# Nanobody recognition of a DUF4783 domain: the strand face around E120

A glutamate on a β-strand marks this site: in the starting pose, two arginines from one binder loop reach it together. It belongs to a DUF4783 domain-containing protein from Bacteroidota, and the binder is a nanobody. Nothing here was tested at the bench; the structures and every effect on binding are a model's predictions.

Target sequence: MQRLFIILFLAVSGQIFGQGEAAFFTAFKNNDIPVIENYLEQQLDFCLFENQQFLSNKEVSAQLKKFLSSNKVVAVEVLHKGTSKNGNAQYKVAKLITANDTYRLFVFSSGAINAKSIKELRIDKF

Starting nanobody: QVQLVETGGGLVQPGGSLRLSCTASGFRASSYLMTWYRQAPGKQRELVAVILSRREFINYTDSVRGRFTISRDNTKNMVYLQMNSLKPEDTAVYYCNVLPRDSWGQGTQVTVSS

Structure prediction before any mutation:
């Protein structure tokens, strides 16, 4: 059983890694915490409803796991985005539509959203 | 309660200058993406400038780059838009907004005409 889950996990992880912004937001819909975690820098700024912290990627993914378990995401819609002139920094603001409520997700990355690129995540109520 | 109040609009001749102010209350503006938008009659709101102080991130839409400067005073919890070399096409209501919360002020009118 444990080896079968490992094989399935590796196959899923291999298919998702390195697919950029779309795969990152899709992971919120799928509650795919390991995929989300792979996009985070080793340490990053995280803010959940005014609780501003600087945490490891594993600590952030643990808090995201709790949040997404209580707030199943039905759709993700990017509302705003911007990039620095040289492309070294980007932000995205997305609407997280759940069965219960709508939330806003702010993402700040070094360059395009990619593996280990996310420097800040923020979640606020819409 | 999050609140944004814009001031500093007015009537100015082409080539003139105005400084807009956005006073924020109920949150620390330095921690959020603060933006200026504008809406001309009959048009959709468009992004003008953004600042995220924590990241030293500033950017502008191309039509205002080099003419407008966004800045902030963290001790007053304020964001500014210095607008120089104003053109008739800059005529609009200017709004301050905070993201990701998506809260708006009431706007301030800027009119550039002879």
């Amino acid at each position: 059983m444990q080896r079968l889950f490992i094989i399935l996990f590796l196959a899923v992880s291999g298919q998702i890694f390195g697919q950029g912004e779309a795969a990152f937001f899709t992971a919120f819909k799928n509650n795919d915490i390991p995929v989300i975690e792979n996009y985070l820098e080793q340490q990053l700024d995280f803010c959940l409803f005014e609780n501003q912290q600087f945490l490891s990627n594993k600590e952030v993914s643990a808090q995201l796991k709790k949040f997404l378990s209580s707030n199943k995401v039905v759709a993700v819609e990017v509302l705003h985005k911007g990039t620095s002139k040289n492309g070294n920094a980007q932000y995205k603001v997305a609407k997280l539509i759940t069965a219960n409520d709508t939330y806003r997700l702010f993402v700040f990355s070094s360059g395009a959203i990619n593996a280990k690129s996310i420097k800040e995540l923020r979640i606020d109520k819409f | 309660q999050v609140q944004l109040v814009e001031t500093g609009g007015g009537l100015v001749q082409p080539g003139g200058s105005l400084r807009l102010s956005c006073t924020a209350s109920g949150f620390r503006a330095s921690s959020y993406l603060m933006t200026w938008y504008r809406q001309a009659p009959g048009k959709q709101r468009e992004l003008v400038a953004v600042i995220l102080s924590r990241r030293e991130f500033i950017n502008y839409t191309d039509s205002v780059r080099g003419r407008f400067t966004i800045s902030r005073d963290n001790t007053k919890n304020m964001v500014y838009l210095q607008m120089n070399s104003l053109k008739p096409e800059d005529t609009a209501v200017y709004y301050c907004n905070v993201l990701p919360r998506d809260s708006w002020g009431q706007g301030t009118q800027v009119t550039v005409s002879s």

Residues are numbered sequentially along each chain, so binder numbers do not follow an antibody scheme.

## The site and the starting interface

The glutamate is the target's E120. Near it lie a second acid, D45, the aromatic residues Y91, F106 and F108, and the basic R104 and R122. In the starting nanobody, CDR2 covers much of this face: R54 and R55 both form salt bridges with E120, R55 also pairs with D45, and F57 lies among Y91, F108 and the T83–S84 loop. In CDR1, L33 rests against Y91. CDR3 adds L99 and P100 along the strands, while R101 pairs with E50 and D102 with R104.

## CDR2 across the strands

The first design carried F57G, in CDR2. It came out far behind in the prediction, and the starting nanobody remained the incumbent. F57 had touched T83, S84, A89, Y91 and F108; with glycine, the model could not place the residue with confidence. Glycine has no side chain to replace that nonpolar contact, which probably accounts for much of the loss.

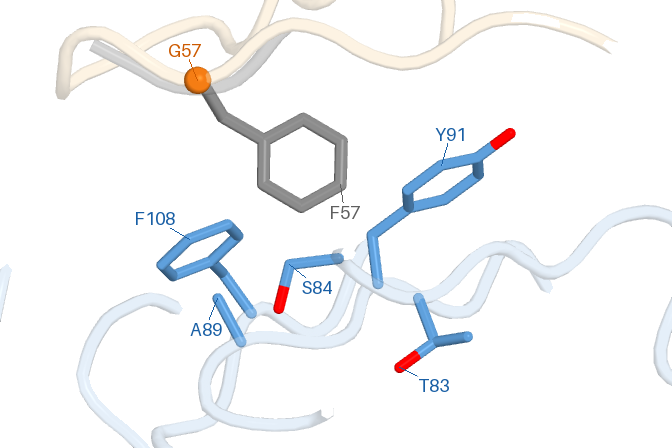
Close-up of F57G laid onto the earlier design's pose, with the old side chain in gray, the new one in orange and target residues T83, S84, A89, Y91 and F108 in blue. Each close-up shows one of several predicted models, with close polar atoms joined by dashes; the discussion ignores those that don't recur across predictions.

R55I, two positions earlier in the same loop, was expected to be a much weaker binder, so the incumbent stood. R55 had made salt bridges with D45 and E120, lain against F108, and used its side chain to hydrogen-bond the backbone of K119. No reliable position was predicted for I55. Isoleucine is uncharged and cannot pair with the two acids, a likely reason for the drop.

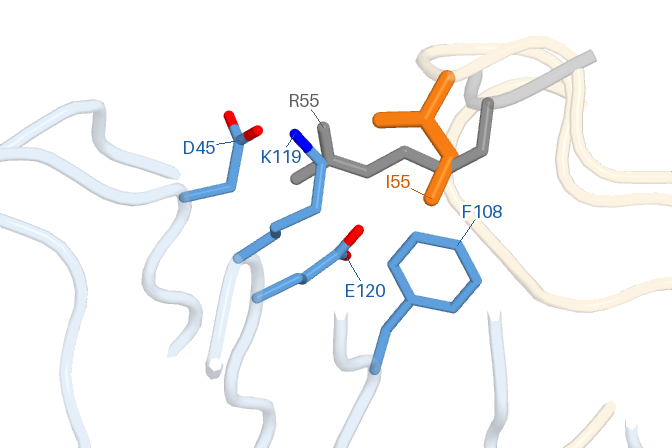
Close-up of R55I with target residues D45, F108, K119 and E120.

## CDR1 beside R122 and Y91

S31Q lengthened a polar side chain in CDR1, and its predicted effect was neutral. The incumbent was kept. Serine had only grazed the target's R122, and glutamine did no more. A longer polar group seems to have found no new partner here.

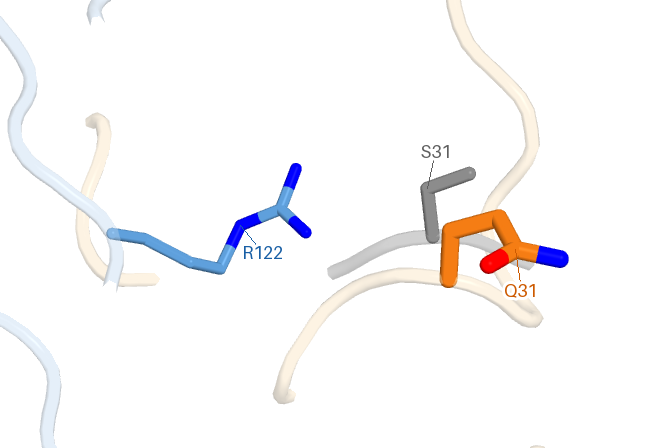
Close-up of S31Q beside target residue R122.

At the same position, S31L came out ahead in the prediction and became the new incumbent. The backbone of L31 now hydrogen-bonded R122, a contact that does not come from the leucine side chain itself. Nearby, F27 met F126, and Y32 touched D124 and F126. In exchange, P100 lost its contact with F106 and D102 its packing against R104. The greater nonpolar character of leucine may favor this arrangement of CDR1, but the contacts do not prove it.

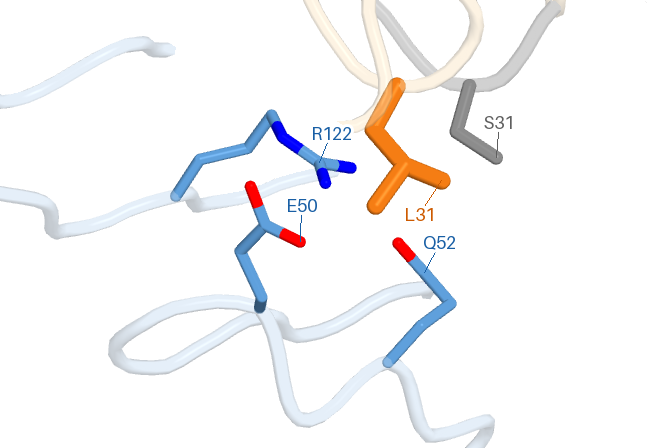
Close-up of S31L with target residues E50, Q52 and R122.

L33M, also in CDR1, brought a large predicted decrease in affinity, and the design with L31 stayed in place. L33 had rested against Y91, whereas M33 could not be positioned confidently. Both side chains are nonpolar, so lost hydrophobicity is a poor explanation. The contacts do not reveal the cause.

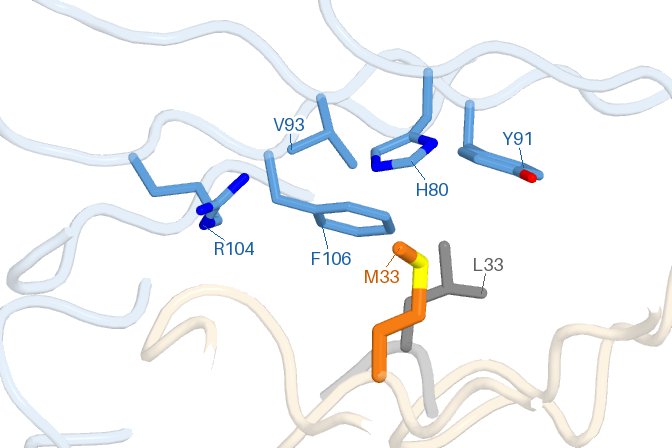
Close-up of L33M with target residues H80, Y91, V93, R104 and F106.

## The arginines facing D45 and E120

With F57 still present in the incumbent, R55Y was expected to be a weaker binder and was not carried forward. Y55 kept contact with F108 and hydrogen-bonded D45 and E120, but the salt bridges and the link to the K119 backbone were gone. Contacts from F27 to F126 and from Y32 to D124 also disappeared, as did the L31 backbone hydrogen bond to R122. Tyrosine can hydrogen-bond an acid but brings no positive charge, which may be why it fell short.

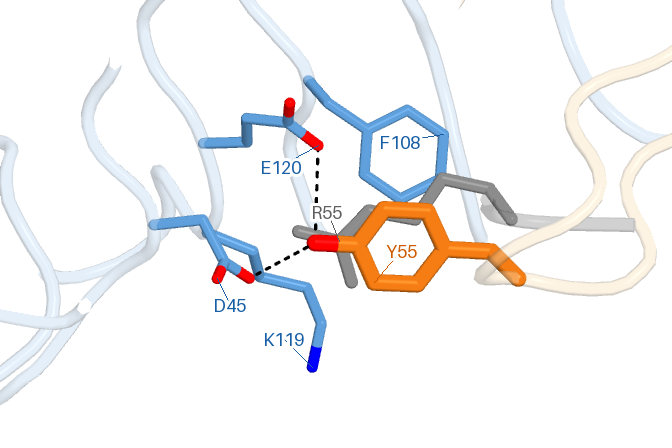
Close-up of R55Y, in the design with F57, showing target residues D45, F108, K119 and E120.

For R54W, the neighboring position, the predicted effect was strongly negative; the incumbent did not change. R54 had paired with D45 and E120, despite sitting near the like-charged R122. W54 touched F106, E120 and R122 and hydrogen-bonded E120, while L31 met E50 and R55 gained contact with E120. Against that, F27, Y32 and V98 all lost F126. The broad aromatic surface apparently did not make up for the missing charge.

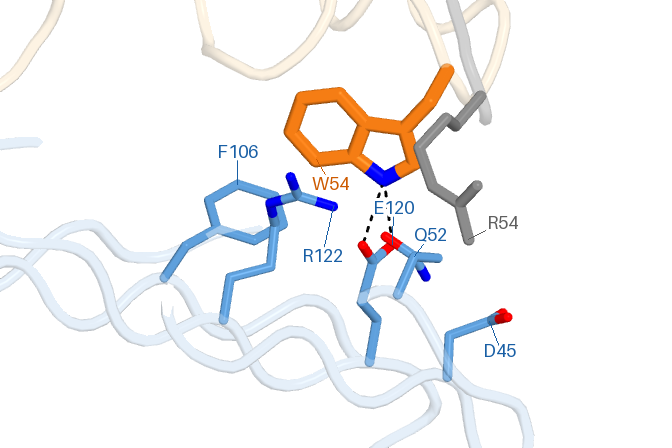
Close-up of R54W with target residues D45, Q52, F106, E120 and R122.

## The surface around Y91 and F108

F57I returned to the CDR2 position beside Y91. Predicted affinity increased, and this design, carrying both L31 and I57, became the incumbent. In the previous incumbent, F57 had touched T83, S84 and Y91; I57 met Y91 and F108 instead. R55 also gained contact with E120, and the backbones of E56 and K85 hydrogen-bonded. Lost were the L31 backbone hydrogen bond to R122, the L52 contact with F108 and the R54 salt bridge with D45. One inference is that the shape of isoleucine suits the patch by Y91 and F108.

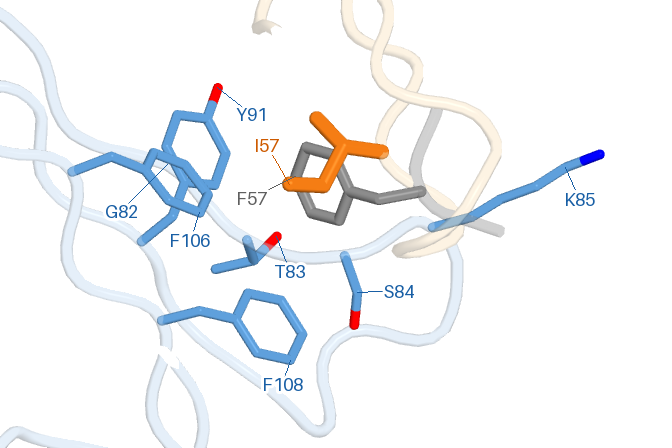
Close-up of F57I with target residues G82, T83, S84, K85, Y91, F106 and F108.

L33N put a polar amide in CDR1 where leucine had faced Y91. The design came out far behind in the prediction and left the incumbent as it was. The leucine's contact with Y91 gave way to an asparagine with no dependable placement. A polar side chain is probably a poor substitute for a nonpolar one against this ring.

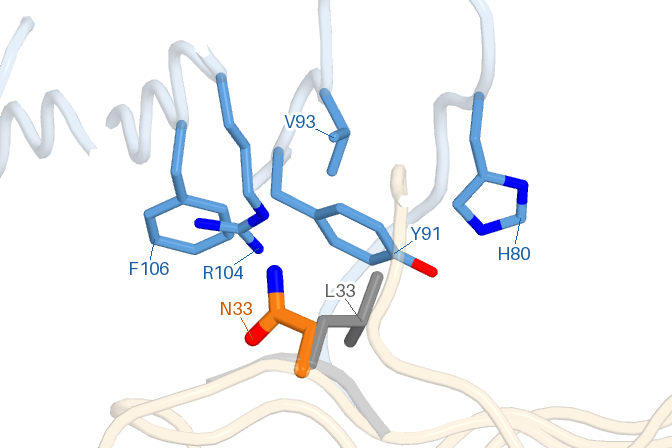
Close-up of L33N laid onto the earlier design's pose, with target residues H80, Y91, V93, R104 and F106.

## The acidic pair and the T83 edge

R55Y appeared again, this time alongside I57, and was expected to be a much weaker binder. The incumbent kept its arginine. That residue had bridged D45 and E120 and lain against F108 and E120; Y55 had no trustworthy pose. The missing positive charge is again a plausible reason, though the contacts do not show why the predicted loss was larger in this background.

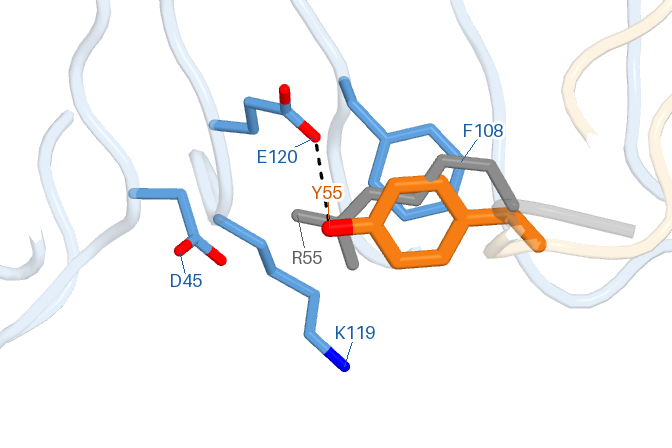
Close-up of R55Y, in the design with I57, showing target residues D45, F108, K119 and E120.

R55G went further by removing the side chain, and the predicted drop in affinity was large. The incumbent held. G55 made no lasting contact with the target, although other parts of the binder shifted: L31 touched E50 and regained its backbone hydrogen bond to R122, and R54 paired with D45. Those gains evidently did not offset the loss of the R55 charge and its contacts.

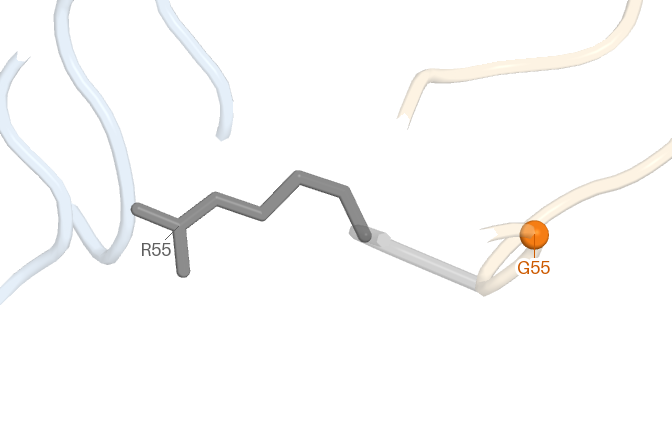
Close-up of R55G, with the old binder laid onto the new pose and no target residue close enough to be drawn.

N59Y, near the end of CDR2, came out behind in the prediction, so N59 was retained. The asparagine side chain had hydrogen-bonded the backbone of T83. Y59 had no stable partner on the target, and the L99 backbone hydrogen bond to R104 was also lost. Tyrosine is much larger than asparagine, and its bulk may not suit this edge.

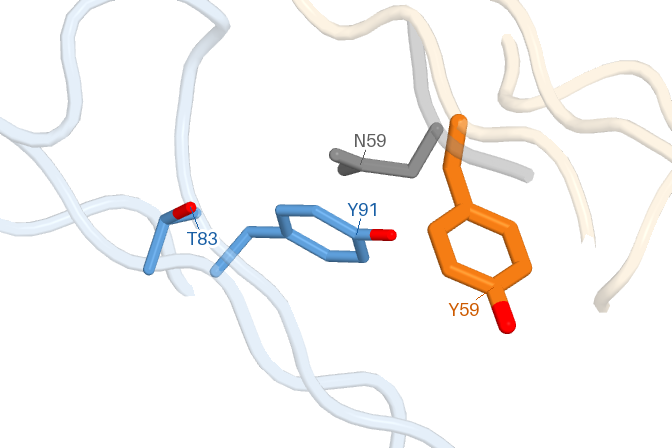
Close-up of N59Y with target residues T83 and Y91.

## Position 33 against Y91

L33Y had a strongly negative predicted effect, and the incumbent went on unchanged. This was despite a richer set of local contacts: Y33 lay against H80, Y91 and V93 and hydrogen-bonded Y91, where L33 had touched only Y91. P100 lost V93. The extra bulk may fit poorly, but the contacts alone would not have foretold the result.

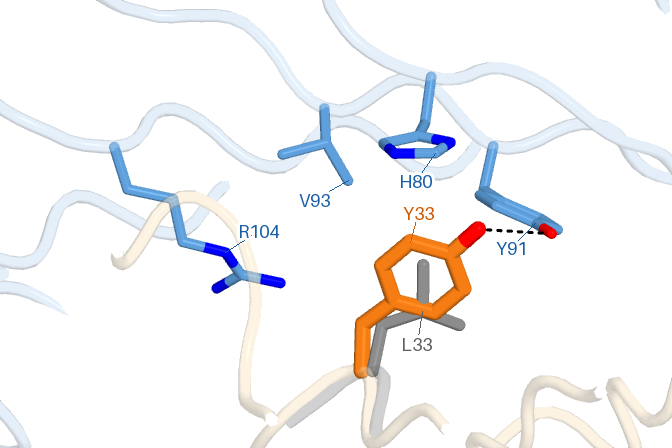
Close-up of L33Y with target residues H80, Y91, V93 and R104.

L33I kept the residue nonpolar and nearly the same size, yet predicted affinity decreased sharply. L33 therefore stayed in the incumbent. Its contact with Y91 was replaced by an isoleucine the model could not settle. The two side chains differ mainly in where they branch, so shape may matter here.

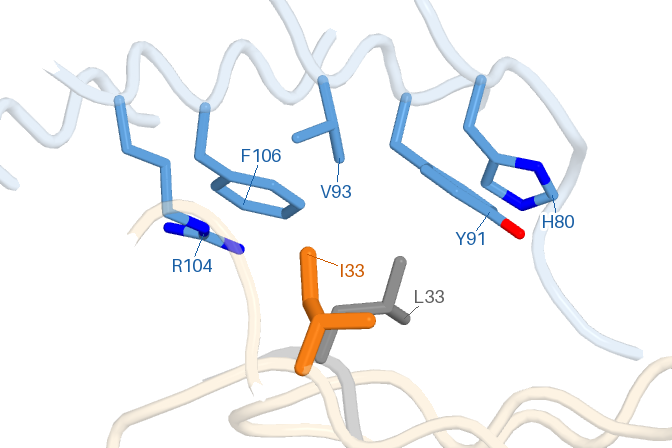
Close-up of L33I laid onto the earlier design's pose, with target residues H80, Y91, V93, R104 and F106.

## CDR2 between the acids and Y91

R55E reversed the charge facing D45 and E120, and the design was expected to be a far weaker binder. Nothing was carried forward. The arginine's salt bridges and its contacts with F108 and E120 were replaced by a glutamate of uncertain position. Repulsion between like charges offers a simple explanation.

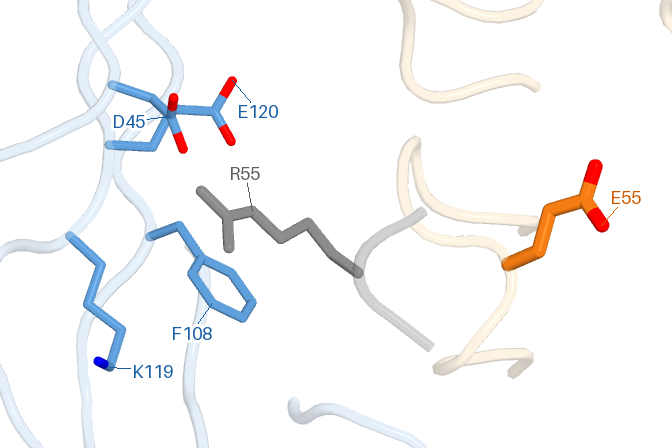
Close-up of R55E laid onto the earlier design's pose, with target residues D45, F108, K119 and E120.

I57L exchanged one branched nonpolar side chain for another, and it too came out far behind in the prediction; I57 was kept. L57 touched S84 and Y91 but no longer F108. R55 lost its contact with E120, and the E56–K85 backbone hydrogen bond vanished, while L31 regained its backbone hydrogen bond to R122. With size and polarity so similar, side-chain shape is the likeliest difference.

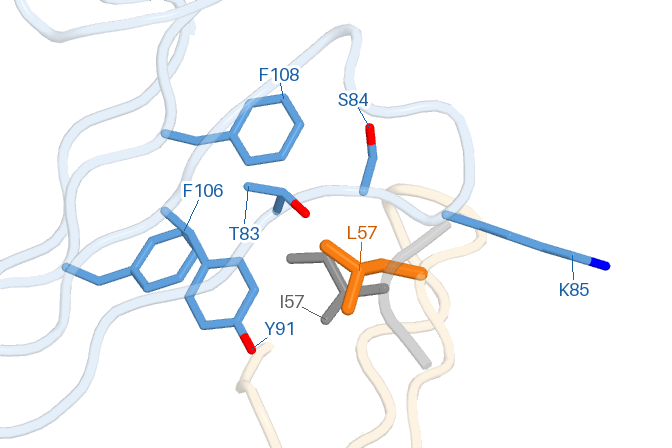
Close-up of I57L with target residues T83, S84, K85, Y91, F106 and F108.

## The final interface

The overall best design carries S31L + F57I, and its predicted affinity is far higher than that of the starting nanobody. Its modelled interface is only moderately confident.

Final nanobody: QVQLVETGGGLVQPGGSLRLSCTASGFRASLYLMTWYRQAPGKQRELVAVILSRREIINYTDSVRGRFTISRDNTKNMVYLQMNSLKPEDTAVYYCNVLPRDSWGQGTQVTVSS

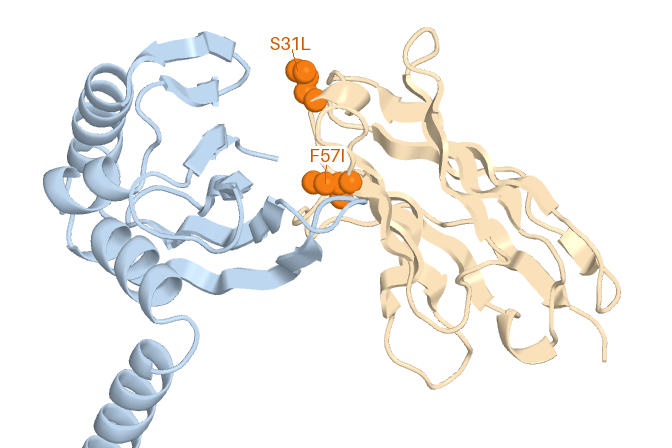
The whole final complex, with the target in pale blue, the binder in pale orange and the side chains that differ from the start as orange spheres.

## What this target wants from a binder

The predictions favor a positive charge at binder position 55, facing the target's D45 and E120. Arginine outranked isoleucine, tyrosine, glycine and glutamate there, so neutral and acidic replacements are best avoided. Arginine is also favored at position 54, though tryptophan was the only alternative examined.

Position 57 needs a nonpolar side chain of the right shape by Y91 and F108. Isoleucine was preferred to phenylalanine and leucine, and glycine fared badly in the starting background. Position 33 is just as particular: leucine against Y91 outranked methionine, asparagine, tyrosine and isoleucine, so being nonpolar is not enough.

At position 31, leucine is favored over serine, while glutamine brought no change. L31 has no listed target contact in the final pose, so its benefit remains only partly explained. At position 59, the predictions favor asparagine, whose side chain reaches the T83 backbone, over bulky tyrosine. Across the site, new contacts did not reliably bring a better prediction, least of all when they cost a salt bridge or a well-fitted nonpolar side chain.